# Mutating a minibinder against a MerR-type HTH protein

The starting design is a 64-residue helical minibinder that rests mainly its second helix against the target, an HTH merR-type domain-containing protein from Bacilli.

Target: MNIKEAANLTGLSNDTIRYYERIGIIMPVPRQENGLRDFSERSINQLKFAKTMRNAGMGVESLREYVAMIYENDDSTIPARKALLLEQAELMQEKITKMQEAHDYLLFKVENYEGHMRESEQKLQ

Starting binder: NSDAIKYLKELVIRSEELTDDEAAKSYGYLDKLAGNDDDDDYEFTDDEIERIISILIMLLIRNQ

Structure prediction before any mutation:
């Protein structure tokens, strides 16, 4: 299928699909005789996986490392793949903790609005 | 030069602040400036180039 069809199936822009290919997040896409990319089912699966991992918060550089190990198809890299995913899960947990703290702080300001916040607002007015 | 372009490409890949669209456009523009033999027929508008340059300057400032 062409890049427009691949973009529609994956919900990725043409620019993002080209970028992922260039930096190695997906494998090189074979070209047709007319020079256009011919996306296989494997190419689409790679794009969908990349989108899923990016939506889960995995950084571009980390995703590139992770998929490179998968594309090597060498079971000896499985411990490294697991370690990388655990590292990403830990980074996500740190973000969740910070978001929880921010959420709790906003609720505290709402609960105490009549005192402290009204004074602070007057300095802005 | 080629070394500066390679450095900017690395900054784009490592950035956690860029959307995928911003990163994709910035990286593609850097490839085009490098004269890489890509069959990409994509042409950048003046507005896109201005936005890309702003992104690259921001990345340089934050990573000096």
């Amino acid at each position: 299928m062409n890049i427009k069809e691949a973009a529609n199936l994956t919900g990725l822009s043409n620019d993002t699909i080209r970028y992922y290919e260039r930096i190695g997040i997906i494998m090189p896409v074979p070209r047709q005789e007319n020079g256009l990319r011919d996306f296989s089912e494997r190419s689409i699966n790679q794009l969908k996986f990349a989108k899923t991992m990016r939506n889960a918060g995995m950084g571009v550089e980390s995703l590139r490392e992770y998929v490179a190990m998968i594309y090597e198809n060498d079971d000896s890299t499985i411990p490294a793949r697991k370690a990388l995913l655990l590292e990403q899960a830990e980074l996500m947990q740190e973000k969740i903790t910070k978001m929880q703290e921010a959420h709790d702080y906003l609720l505290f300001k709402v609960e105490n609005y009549e005192g402290h916040m009204r004074e602070s607002e007057q300095k802005l007015q | 030069n080629s070394d500066a372009i390679k450095y900017l490409k690395e900054l784009v890949i490592r950035s956690e602040e860029l959307t995928d669209d911003e990163a994709a456009k910035s990286y593609g523009y850097l490839d085009k400036l490098a004269g890489n033999d890509d069959d990409d027929d994509y042409e950048f508008t003046d507005d896109e180039i201005e936005r890309i340059i702003s992104i690259l300057i921001m990345l340089l400032i934050r990573n000096q």

Binder A23, A24 and Y27 cover target Y19, while binder I13, on helix 1, meets target I23 and R64. Salt bridges surround this patch. Every structure and binding effect described here is computed, not measured.

## Y42V+D47Q

Binder loop residue Y42 grazes target D15, while D47, on helix 3, has no lasting contact. Per the model, binding moves upward, and this variant becomes the incumbent, the design on which further mutations are made. V42 lies against target R18 and Q47 stays clear, making valine the likelier contributor, though neither is tested alone.

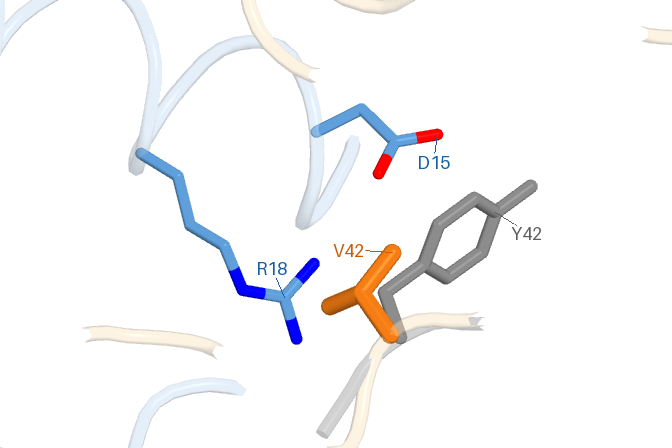
Y42V beside target D15 and R18, with the old side chain gray, the new orange and target residues blue. These views use one predicted model apiece and draw its polar contacts as dashes; the text goes by what most predictions agree on, which may be fewer bonds.

## I13M+D20M+K25Q+D38W

I13 touches target I23, E61 and R64, and D20 bonds to target Y20 and R54. K25 meets target D15, and the D38 backbone hydrogen-bonds to target R31. The mutations leave a far weaker predicted binder. It cannot be placed reliably, so the cause is uncertain, although losing D20's polar bonds is plausible.

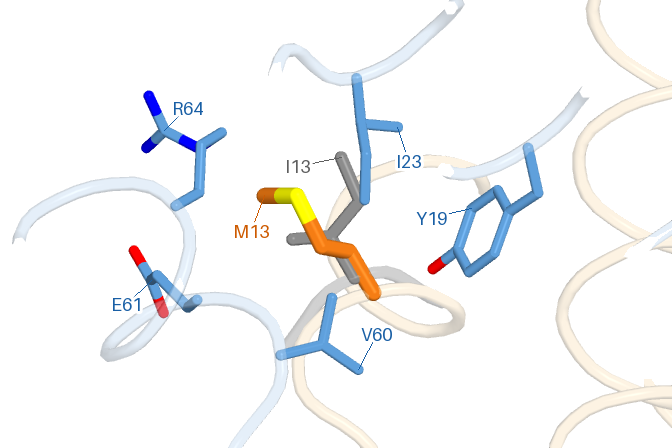
I13M among target I23, E61 and R64.

## R14K+L18M+D20I+K25R

R14 pairs with target E61, L18 grazes target R54, D20 holds target Y20 and R54, and K25 meets target D15. Under these mutations, modelled binding is worse. R25 gains a salt bridge, but K14 loses one, M18 makes no lasting contact, and I20 rests on target Y19. Isoleucine cannot reproduce aspartate's hydrogen bond or charge, which may explain the decline.

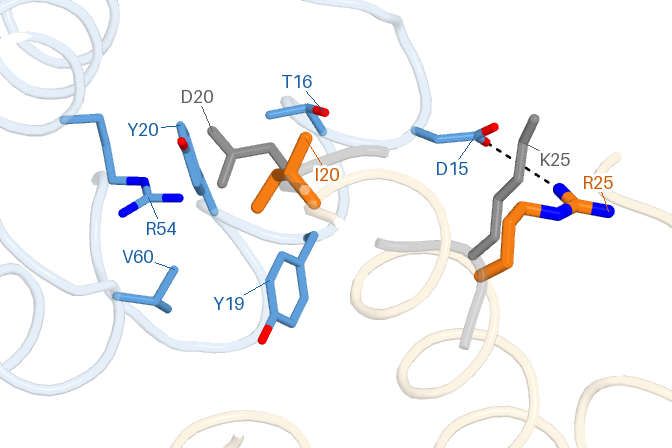
D20I and K25R with target D15, Y19, Y20 and R54.

## K25R+Y27H

On helix 2, K25 touches target D15 and Y27 spans target Y19, R22 and I23. The pair is likely neutral for predicted binding, so the incumbent stays. R25 bridges to target D15, and H27 keeps the ring contacts while hydrogen-bonding to target R22. Binder D31 and D39 lose their bridges to that arginine, perhaps cancelling the gains.

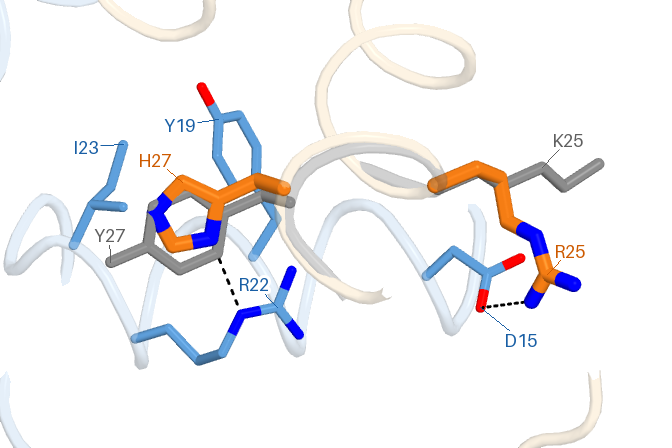
Y27H and K25R with target D15, Y19, R22 and I23.

## I13V

I13 sits against target I23, E61 and R64. In the model, shortening it seems to leave complex formation about the same. V13 touches target Y19 instead, so one hydrophobic contact may compensate for those lost.

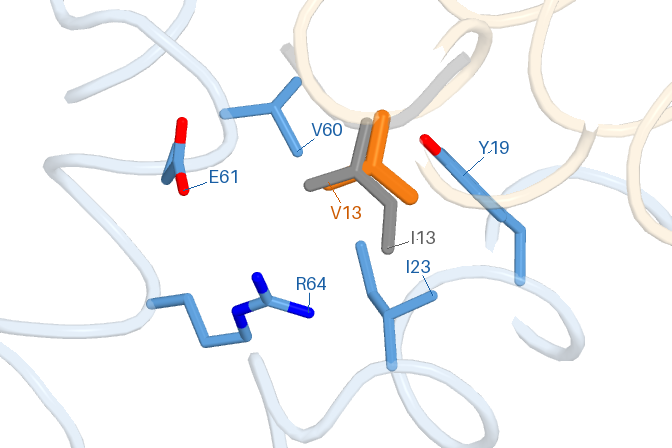
I13V near target Y19, I23, E61 and R64.

## R14Y+A24Y+D31E+V42Y

R14 and D31 pair with target E61 and R22, respectively; A24 nestles against target D15 and Y19, and V42 against target R18. The prediction: a far worse binder. No dependable complex emerges. Tyrosine may not fit alanine's space, but the other mutations could also contribute.

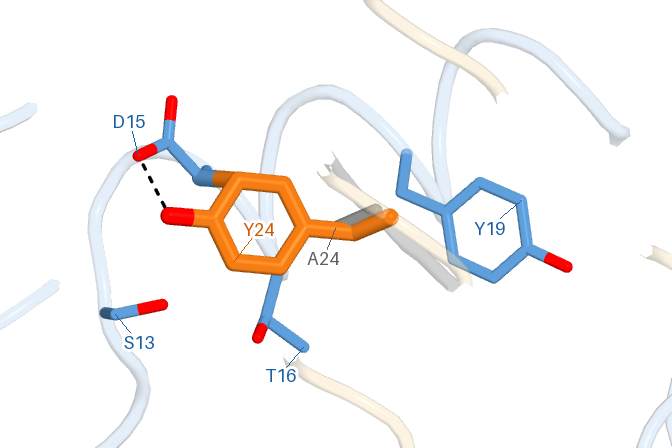
A24Y beside target D15, T16 and Y19.

## R14Y+D21S+Y27I+D39V

R14 pairs with target E61, D21 lies near the like-charged target D15, and Y27 covers target Y19, R22 and I23. Loop residue D39 bridges to target R18, R22, R31 and R37. Computed binding moves sharply downward, with no trustworthy placement. Removing the carboxylate from that arginine cluster is one likely cost among several.

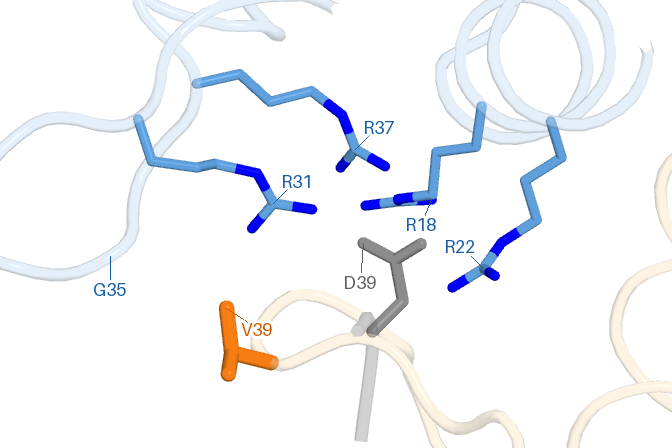
D39V, overlaid on the incumbent's pose, with target R18, R22, R31 and R37.

## S2M+R14S+D31L+E48D

S2 and E48 lack steady contacts, whereas R14 and D31 bridge to target E61 and R22. These mutations leave a roughly equal predicted binder. Both bridges vanish, but L31 still leans on target R22 and binder D38 gains a bridge to target R31. The lost pairs appear dispensable or compensated.

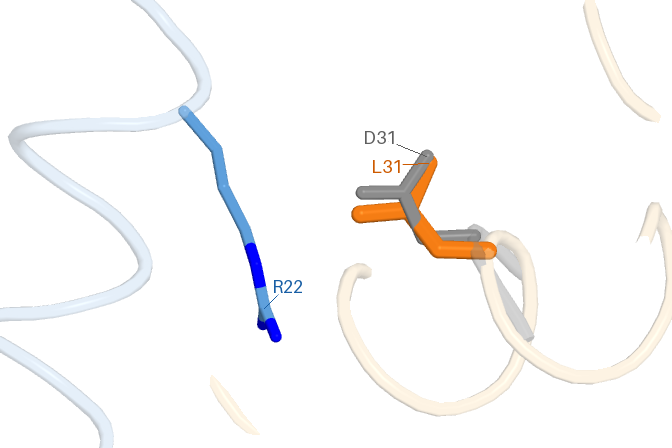
D31L beside target R22.

## G28L

G28, on helix 2, has no side chain and no steady target contact. Under G28L, predicted binding is better, and the variant becomes the incumbent. Leucine reaches target D15, R18 and R22, while binder K25 and D41 gain bridges to target D15 and R18, respectively. It probably fills empty space against those side chains, and may also steady the helix, since glycine favors helices poorly.

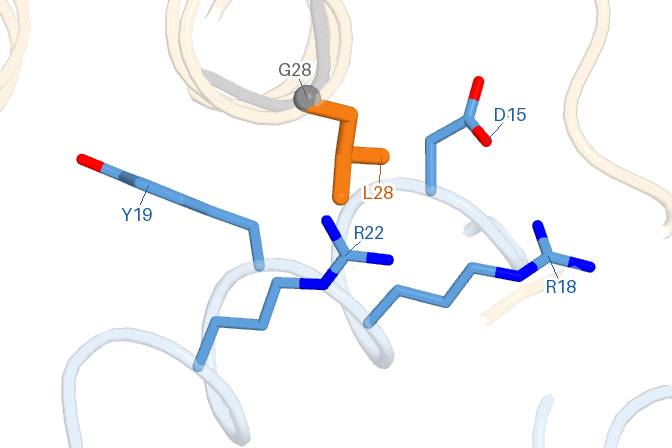
G28L among target D15, R18, Y19 and R22.

## K6R+I13V

K6 has no stable partner, and I13 meets target I23, E61 and R64. The pair is expected to be about neutral for binding and is not kept. R6 stays free, while V13 touches target Y19 and E61, again suggesting that either branched side chain serves.

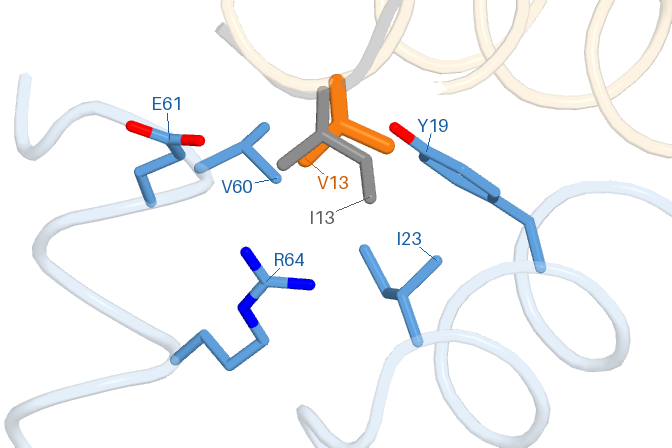
I13V with target Y19, I23, E61 and R64.

## Y27I

Y27 lays its ring across target Y19, R22 and I23. Relative to the incumbent, isoleucine seems to disfavor modelled complex formation. I27 retains only target Y19, and binder I13 loses target E61. A flat ring apparently spans this surface as a short, branched chain cannot.

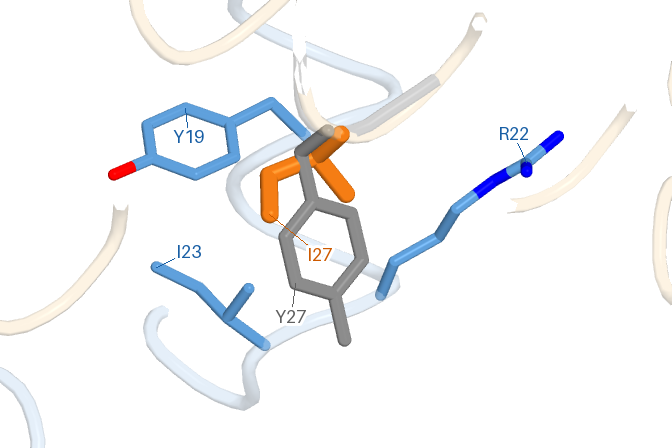
Y27I against target Y19, R22 and I23.

## D20E+Y27W

D20 bonds to target Y20 and R54, while Y27 covers target Y19, R22 and I23. The prediction: essentially no change in binding, so the incumbent stands. E20 and W27 preserve all these contacts, suggesting that an acid and an aromatic ring matter more than their exact sizes.

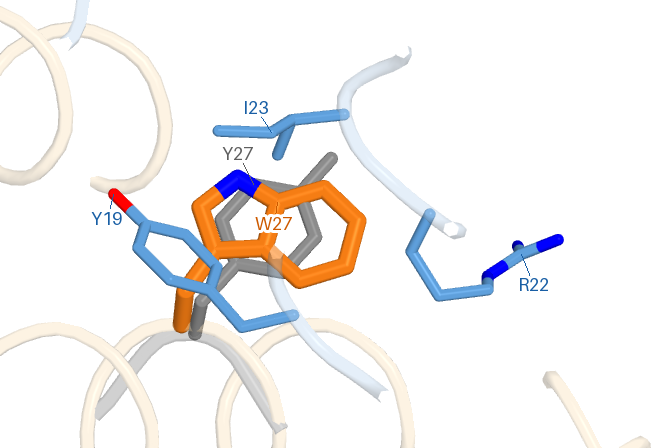
Y27W against target Y19, R22 and I23.

## D20P+A24L

D20 ties helix 2 to target Y20 and R54, and A24 faces target D15 and Y19. Per the model, binding drops steeply, and no reliable arrangement is found. Proline removes the acid and leucine may crowd the interface, but their effects cannot be separated.

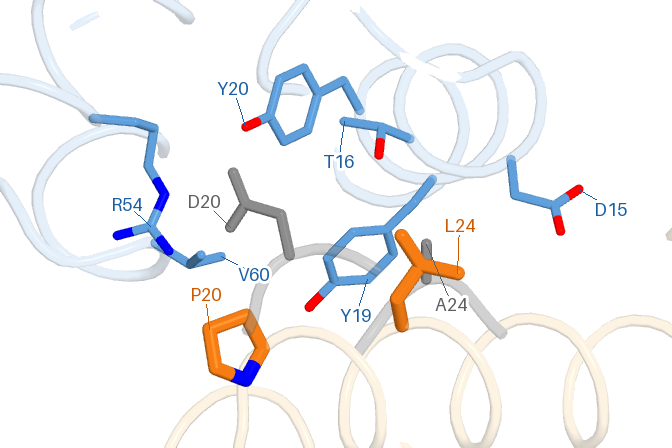
A24L and D20P with target D15, Y19, Y20 and R54.

## V12I+N36E+D37S+I53F

V12 brushes target Y19, loop residue D37 bridges to target R22, and N36 and I53 have no steady partners. The mutations yield a stronger predicted binder, the new incumbent. E36 takes over the bridge, I12 still brushes target Y19, and S37 and F53 make no lasting contact. Glutamate may reach the arginine more comfortably, but binder L28 and D39 lose touch with it, so the contacts do not clearly explain the gain.

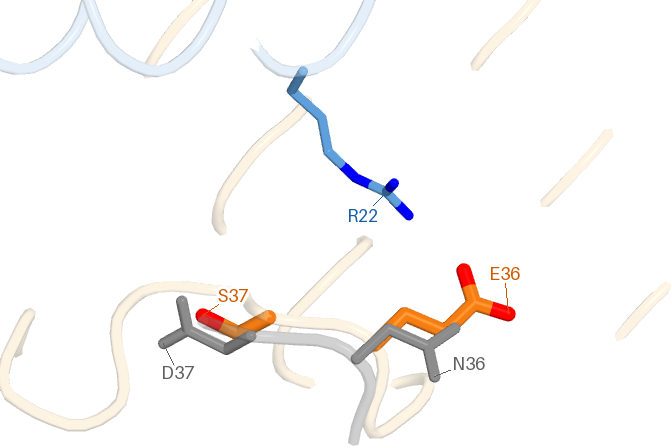
N36E and D37S beside target R22.

## L18F+D21E

L18 skims target R54, and D21 sits near target D15. Under these mutations, computed binding is about the same. F18 has no steady contact. E21 hydrogen-bonds to target S13 and T16 but remains near the negative D15, which may limit any benefit.

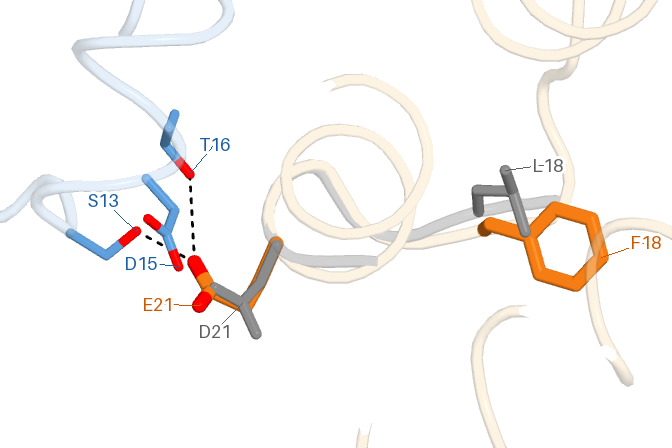
D21E and L18F with target S13, D15 and T16.

## I12W+A24Y

I12 lightly touches target Y19, while A24 sits against target D15 and Y19. The pair is predicted to be severely detrimental to binding, leaving no credible complex. Every variant enlarging A24 fares this way, which suggests crowding, although none changes it alone.

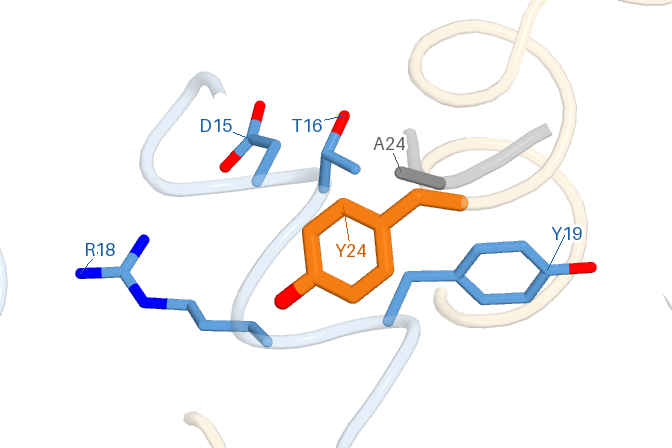
A24Y among target D15, T16, R18 and Y19.

## The resulting design

The overall best design carries V12I+G28L+N36E+D37S+Y42V+D47Q+I53F. It is predicted to bind far better than the start, with a confidently modelled interface.

Final binder: NSDAIKYLKELIIRSEELTDDEAAKSYLYLDKLAGESDDDDVEFTDQEIERIFSILIMLLIRNQ

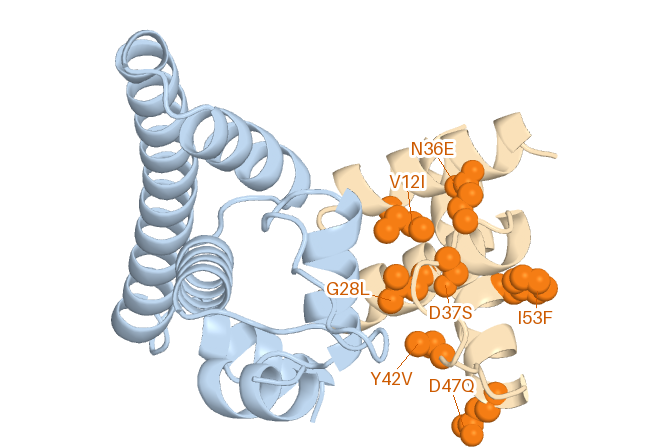
The final complex, with the target pale blue, the binder pale orange and mutated side chains as orange spheres.

## What this target wants

The predictions favor a close-fitting helix 2 over target D15, R18, Y19, R22 and I23: alanine at binder position 24, an aromatic ring at 27 and leucine at 28. Isoleucine or valine at 13, and probably valine at 42, extend the packing.

Around that core, they favor an acid at binder position 20 for target Y20 and R54, and an acidic loop, including binder E36 and D39, facing the target's arginine cluster. The salt bridges from binder positions 14 and 31 seem more negotiable, and extra hydrogen bonds need not help. The models argue against losing the ring at 27 and, on the evidence of combined mutations only, against bulk at 24 or removing the acids at 20 and 39.